The binder covers a patch of RseP (regulator of sigma-E protease, from Enterobacteriaceae) made up of one helix and the strands and loops beside it. The helix offers mostly hydrophobic side chains, with an arginine and an aspartate at one end. Every structure here is computed, and every judgement of binding is drawn from those structures without any measurement.

Target sequence: GSGPQIEPVLENVQPNSAASKAGLQAGDRIVKVDGQPLTQWVTFVMLVRDNPGKSLALEIERQGSPLSLTLIPESKPGNGKAIGFVGIEPKVI

Starting minibinder, 93 residues: MTEKETYDKILSKLLAIVSNPGLTNKEIAKKMVETLTYEEDSLPNNLNYASAKLYNALLKGIKELIKKYVPKEKNKEKISVANHAFAEYLHHV

Predicted starting complex, target first:
Amino acid sequence: GSGPQIEPVLENVQPNSAASKAGLQAGDRIVKVDGQPLTQWVTFVMLVRDNPGKSLALEIERQGSPLSLTLIPESKPGNGKAIGFVGIEPKVI
Amino acid sequence: MTEKETYDKILSKLLAIVSNPGLTNKEIAKKMVETLTYEEDSLPNNLNYASAKLYNALLKGIKELIKKYVPKEKNKEKISVANHAFAEYLHHV
Repeated sequence: GSGPQIEPVLENVQPNSAASKAGLQAGDRIVKVDGQPLTQWVTFVMLVRDNPGKSLALEIERQGSPLSLTLIPESKPGNGKAIGFVGIEPKVI
Repeated sequence: MTEKETYDKILSKLLAIVSNPGLTNKEIAKKMVETLTYEEDSLPNNLNYASAKLYNALLKGIKELIKKYVPKEKNKEKISVANHAFAEYLHHV
């Protein structure tokens, strides 16, 4: 195969997380971030991790309907810099 | 450090890990995740898109090196370990 098959669909949203506070729910599909279509999960992960404290404008699909949300990653300690974290896990196929 | 220098450095570490006969597959996967998580001081913070490209290039590269340098009877096994480690790296966001 061509590598891991990770859909941009949320399997889990941690309670009291940045993701939960933004209104993200299990089953949501992330469609765009800051107006750019999201084609790979890895792109979303890197945007989150590299943008602690910064607003990310999400367009999602929930039960077939579009919804716009604002996601602000929390700051976690990293190796020499802060790392963004939101409290989600993706659906893996 | 340039993207190419970063790629070469990380890929070299991944190959050394996956080809180490003293490690179990579980230990290999853990060390690969740690290697992907480790950040050098010279990694640029503003290359989110480049980081996704780097991730994809590293996964492709390690699979190619496994096919070339790991005994053929173990190729599928070690490719599976690499796929697992790369997926695990992206799992908690």

In the starting design, the binder's third helix lays N48, S51, A52 and Y55 along the target helix between V42 and D50. The binder's fourth helix and tail, from Y89 to V93, meet the same helix and target residues V86 to P90. Each candidate is made from, and compared with, the best design so far, called the parent. All mutations are in the binder, and target residues are labelled as such.

## Candidate 1: Y89→W

With Y89→W, in the fourth helix, predicted affinity falls sharply. Like tyrosine, tryptophan rests against target M46 and makes a backbone hydrogen bond to target R49. Elsewhere, E40 gains a salt bridge to target R49, but A52 loses target V42 and L90 loses target I6. The larger ring may disturb the surrounding fit, although its own contacts do not explain the loss.

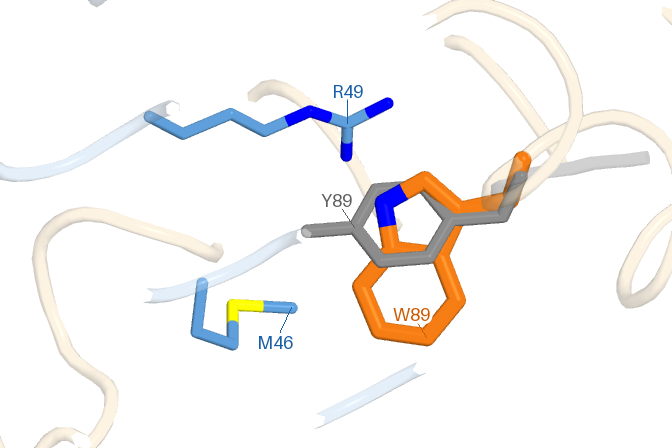
Y89→W, with the old side chain in gray, the new one in orange, and target M46 and R49 in blue. Only one of the repeated predictions is pictured each time, with dashes for its possible hydrogen bonds; the discussion ignores those that don't recur across predictions.

## Candidate 2: N45→Y and Y55→A

Together, N45→Y and Y55→A make the design far less likely to bind, by the model. In the parent, loop residue N45 hydrogen-bonds to target K81, and Y55 covers target V42. The variant cannot be placed reliably on the target, and losing either the polar link or the aromatic cover could be responsible.

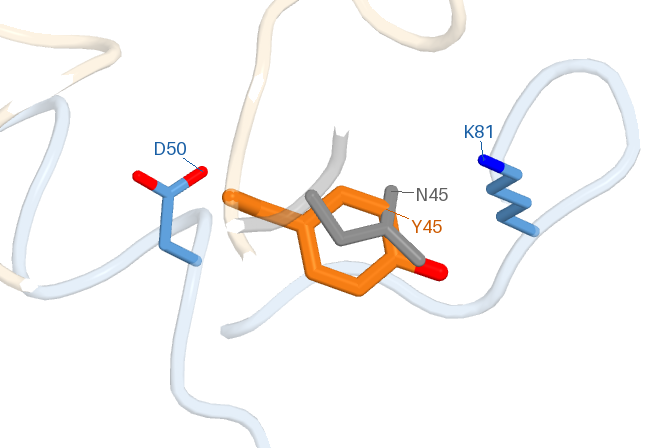
N45→Y beside target D50 and K81.

## Candidate 3: Y55→W and H92→R

The pair Y55→W and H92→R is predicted to bind much worse. The parent's Y55 touches target V42, while H92, in the tail, hydrogen-bonds to target E89 and makes a backbone hydrogen bond to target R49. Arginine might seem a natural partner for glutamate, but no dependable complex emerges, and the two effects cannot be separated.

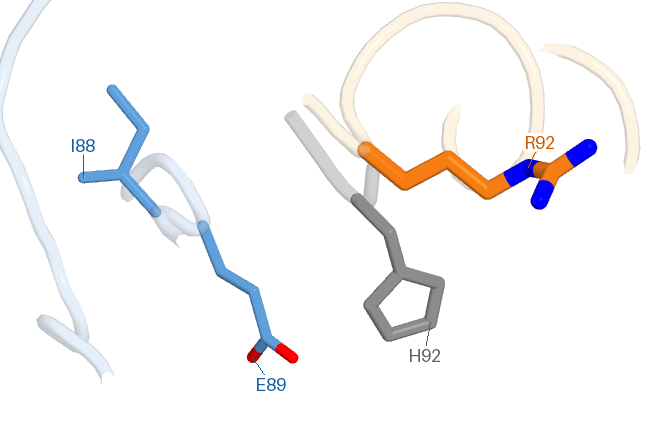
H92→R with target I88 and E89.

## Candidate 4: K63→Y and L90→F

Combining K63→Y with L90→F gives a design that is far inferior by the score. K63, in the third helix, only grazes the target's first three residues, whereas L90 nestles among target I6, W41, V42 and V45. Crowding of that hydrophobic cluster is plausible, but the variant's placement is uncertain and either mutation may contribute.

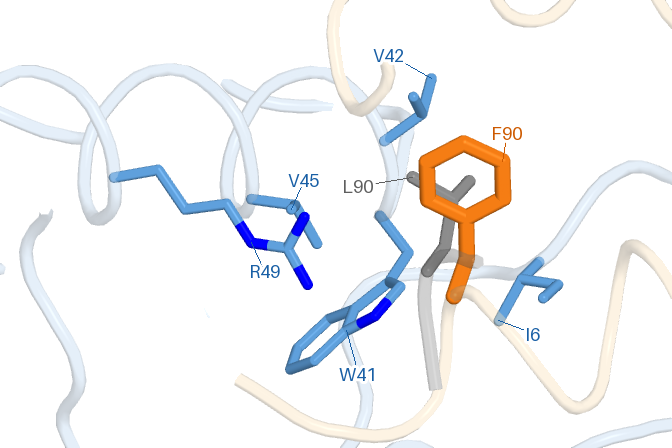
L90→F among target I6, W41, V42, V45 and R49.

## Candidate 5: A52→K

A52→K alone causes a steep fall in predicted affinity. The alanine's methyl group lies against target V42, and with lysine the model finds no convincing way to dock the binder. A long, charged side chain probably cannot fit where the two helices approach so closely.

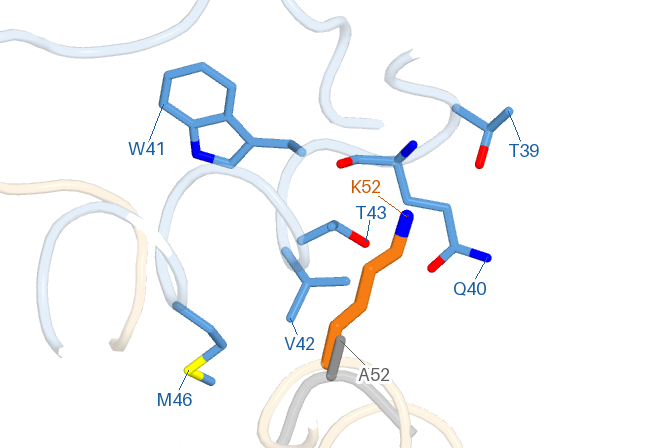
A52→K laid onto the parent's pose, near target Q40, V42, T43 and M46.

## Candidate 6: L59→A

After L59→A, predicted affinity is essentially unchanged, and the parent is retained. This third-helix leucine touches target P4; alanine makes no lasting contact, while E40 gains a salt bridge to target R49. The contact near the target's chain end appears either dispensable or easily offset.

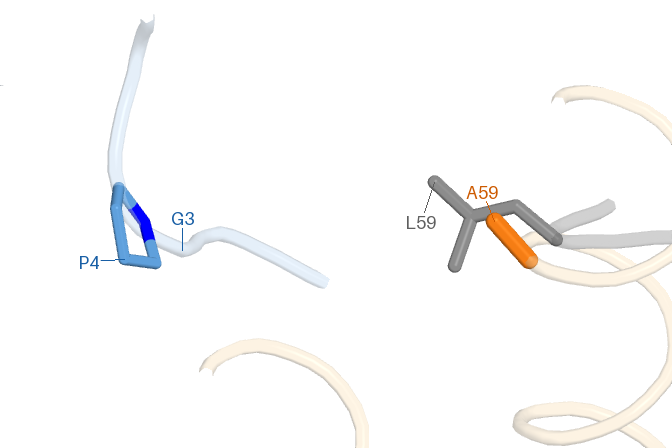
L59→A next to target G3 and P4.

## Candidate 7: N45→K and A52→N

A design carrying N45→K and A52→N is much less likely to bind, by the model. Its bound arrangement is unresolved, leaving the parent's contacts as the only guide. Lysine puts a like charge where N45 hydrogen-bonds to target K81, and asparagine adds polar bulk where A52 meets target V42. Either could be costly.

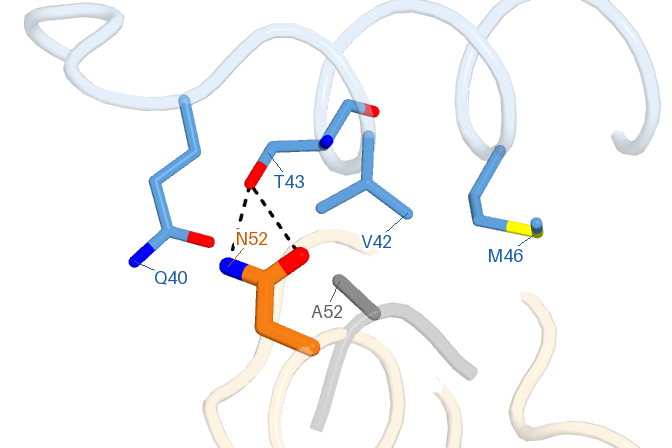
A52→N with target Q40, V42, T43 and M46.

## Candidate 8: N56→S

The N56→S variant is predicted to bind worse. From the third helix, asparagine hydrogen-bonds to target Q40, whereas serine finds no consistent partner. No other contact changes, which suggests that the bond is useful and that serine is too short to make it.

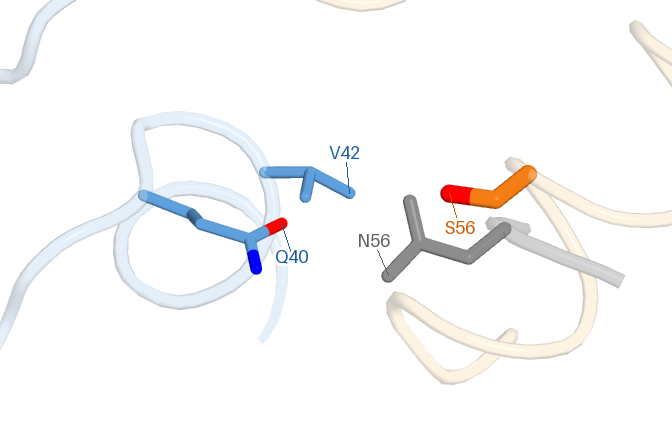
N56→S near target Q40 and V42.

## Candidate 9: S51→K

With S51→K, predicted affinity rises greatly, and this candidate becomes the parent. Serine touches only target M46. Lysine keeps that contact and reaches target D50 to form a salt bridge, while L43 gains a backbone hydrogen bond to target K81. Lysine seems well suited here because its hydrocarbon stem can lie on the methionine as its charged tip meets the aspartate. That benefit apparently outweighs the nearby positive charge of target K81.

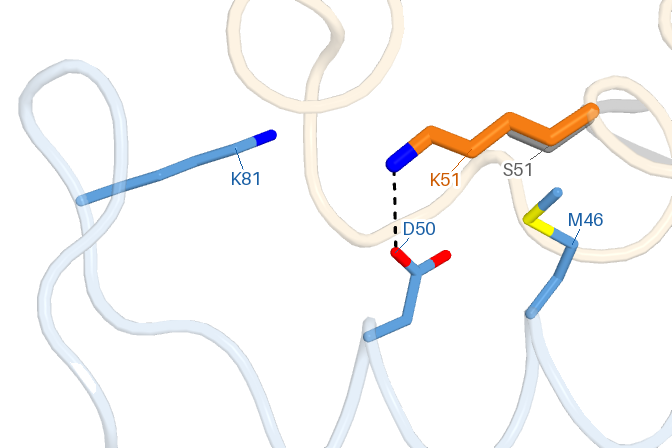
S51→K with target M46, D50 and K81.

## Candidate 10: N48→W and H92→I

Introducing N48→W and H92→I makes the design far inferior by the score. Tryptophan retains the asparagine's contacts with target M46, L47 and D50 and adds target T43. Isoleucine touches target F85 and E89 but lacks the histidine's hydrogen bonds to target R49 and E89, and neighbouring H91 loses target P90. The extra packing may fail to repay the lost polar bonds, though neither mutation is tested alone.

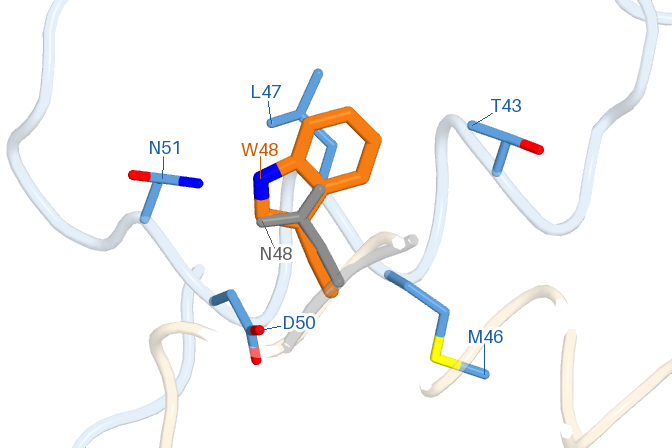
N48→W against target T43, M46, L47, D50 and N51.

## Candidate 11: A52→L and N83→Q

Predicted affinity drops steeply when A52→L is paired with N83→Q. In the parent, A52 sits against target V42 and T43, and N83, in the fourth helix, against target G3 and P4. The variant yields no trustworthy complex. Crowding at position 52 would agree with the A52→K result, but this pair does not isolate it.

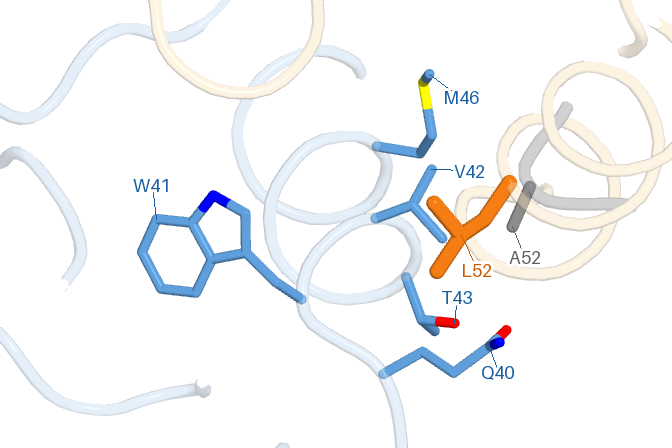
A52→L superimposed on the parent's pose, near target V42, T43 and M46.

## Candidate 12: N48→S

N48→S is predicted to bind better and is carried forward. Serine preserves the packing against target M46 and L47 and the backbone hydrogen bond to target D50. It adds a further hydrogen bond to that aspartate and one to the backbone of target M46. A compact hydroxyl appears to fit these polar groups better than the amide does, even though L90 loses touch with target I6.

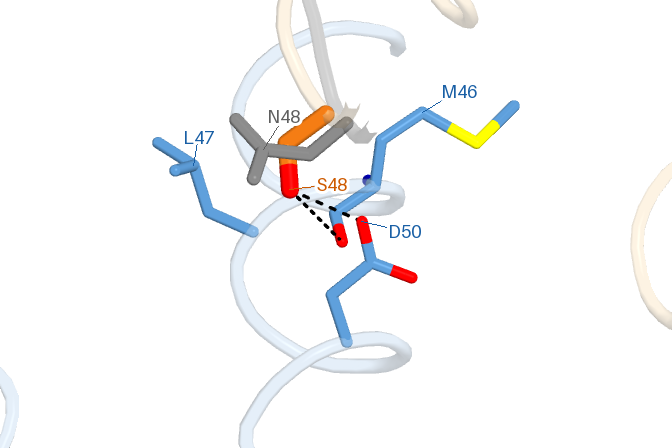
N48→S beside target M46, L47 and D50.

## Candidate 13: L90→F

On its own, L90→F lowers predicted affinity. The backbone hydrogen bond to target W41 survives, but the packing moves from target W41, V42 and V45 to target V42, V45 and M46. Y55 also shifts from target V42 to target M46, which Y89 no longer touches. The rigid ring seems to rearrange a cluster that leucine fits more comfortably.

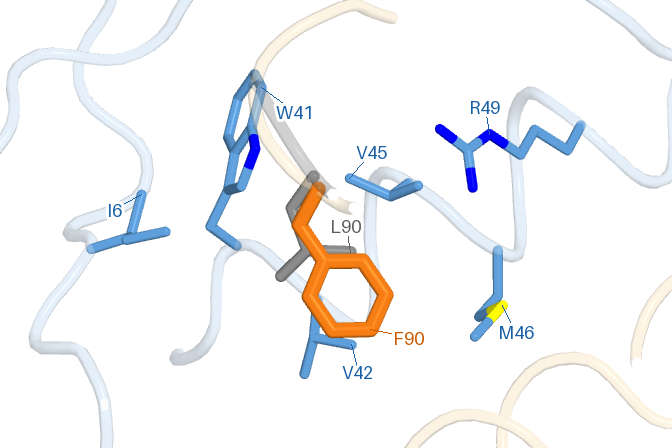
L90→F with target I6, W41, V42, V45, M46 and R49.

## Candidate 14: H91→L

H91→L leaves the design about level by the score, so the parent stands. Histidine, at the end of the fourth helix, touches target E89 and P90; leucine touches target I6 and P90, and L90 regains target I6. Trading a polar neighbour for a hydrophobic one looks like an even exchange.

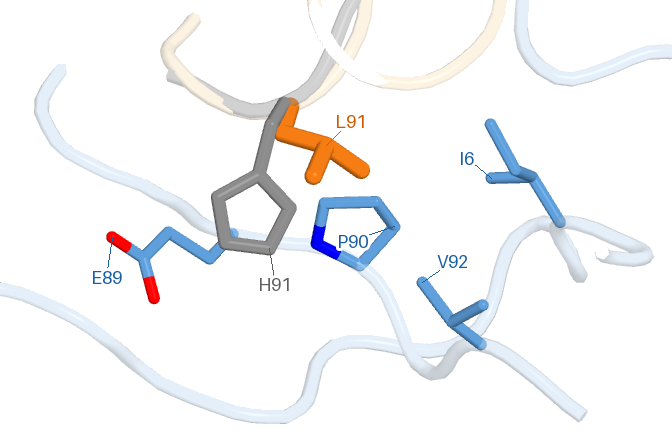
H91→L near target I6, E89, P90 and V92.

## Candidate 15: N83→E

The model finds N83→E about as likely to bind as the parent, and the mutation is not kept. In this parent, N83 has no persistent contact with the target. Glutamate reaches target P4 but forms no salt bridge, and this peripheral contact appears to add little.

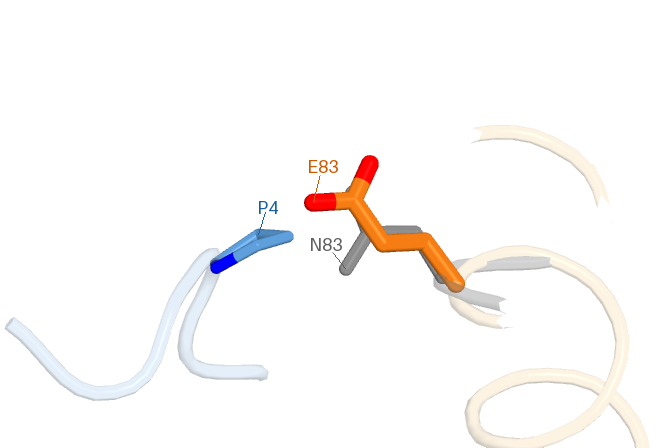
N83→E beside target P4.

## Candidate 16: A52→L

As a single mutation, A52→L is predicted to bind far worse. Leucine still touches target V42 but gives up target T43. In addition, Y49 loses target T43 and L47, and E40 loses target M46. The added bulk probably wedges the helices apart. Since both lysine and leucine fare badly here, size is a likelier limit than charge alone.

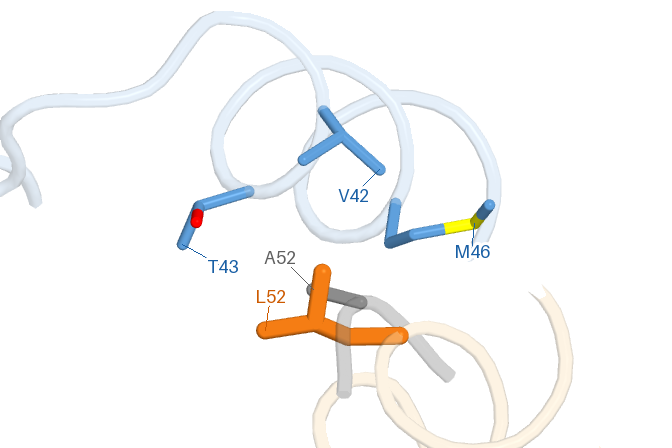
A52→L facing target V42, T43 and M46.

## Candidate 17: L90→P

L90→P brings a large fall in predicted affinity. Proline keeps the leucine's partners, target W41, V42 and V45, so those contacts do not explain the result. Nearby, Y89 loses its backbone hydrogen bond to target R49, while binder D41 gains a salt bridge to that arginine. Proline lacks a backbone NH and may distort the end of the fourth helix.

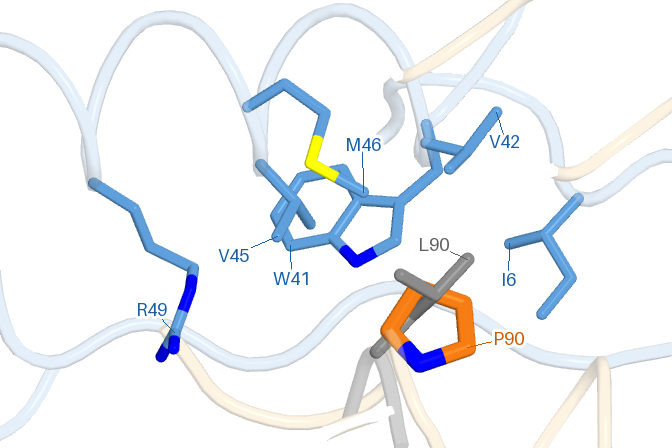
L90→P among target W41, V42, V45 and R49.

## Candidate 18: E40→F and H91→L

With E40→F and H91→L, the design is superior by the score, and both mutations are kept. In the second helix, phenylalanine retains the glutamate's contact with target M46, shedding both a salt bridge to target R49 and a like-charge approach to target D50. L91 again exchanges target E89 for target I6 while keeping target P90. Y38 gains a hydrogen bond to target N79 as binder D41 loses one and meets target I83. The neutral result of H91→L alone points to E40→F, perhaps through better packing and less repulsion, although the two may act jointly.

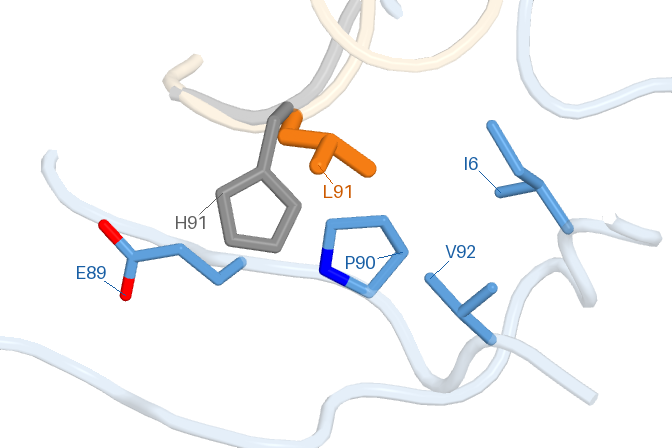
H91→L with target I6, E89, P90 and V92.

## The resulting design and its interface

Candidate 18 is the best overall. It carries E40→F, N48→S, S51→K and H91→L, has a confidently modelled interface, and is predicted to bind far better than the starting design.

Final sequence: MTEKETYDKILSKLLAIVSNPGLTNKEIAKKMVETLTYEFDSLPNNLSYAKAKLYNALLKGIKELIKKYVPKEKNKEKISVANHAFAEYLLHV

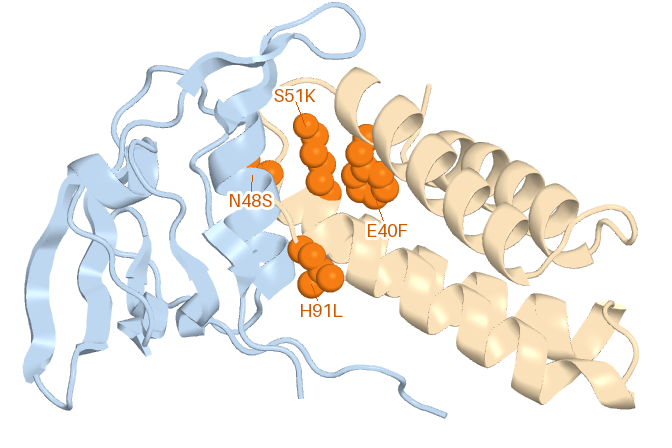
The whole final complex, with the target in pale blue, the binder in pale orange, and side chains that differ from the start as orange spheres.

The predictions favour a binder whose third helix fits closely along the target helix. That means a lysine at 51 to span target M46 and D50, a small hydrogen-bonding serine at 48, an alanine at 52 against target V42 and T43, and an asparagine at 56 to reach target Q40. Phenylalanine at 40 suits target M46, at least alongside L91. Retaining N45, Y55 and H92 is also consistent with the predictions, though these positions change only in double mutants.

At the binder's C-terminal end, the model prefers tyrosine to tryptophan at 89, and leucine at 90 against target W41, V42 and V45. V93, which is never varied, packs into a hydrophobic site and pairs its backbone with target V86 to I88. Positions 59, 83 and 91 each tolerate the single substitution examined. What the predictions disfavour is bulk at 52, a shortened side chain at 56, a larger ring at 89, and phenylalanine or proline at 90. On this surface they reward a snug hydrophobic fit bordered by well-matched polar groups.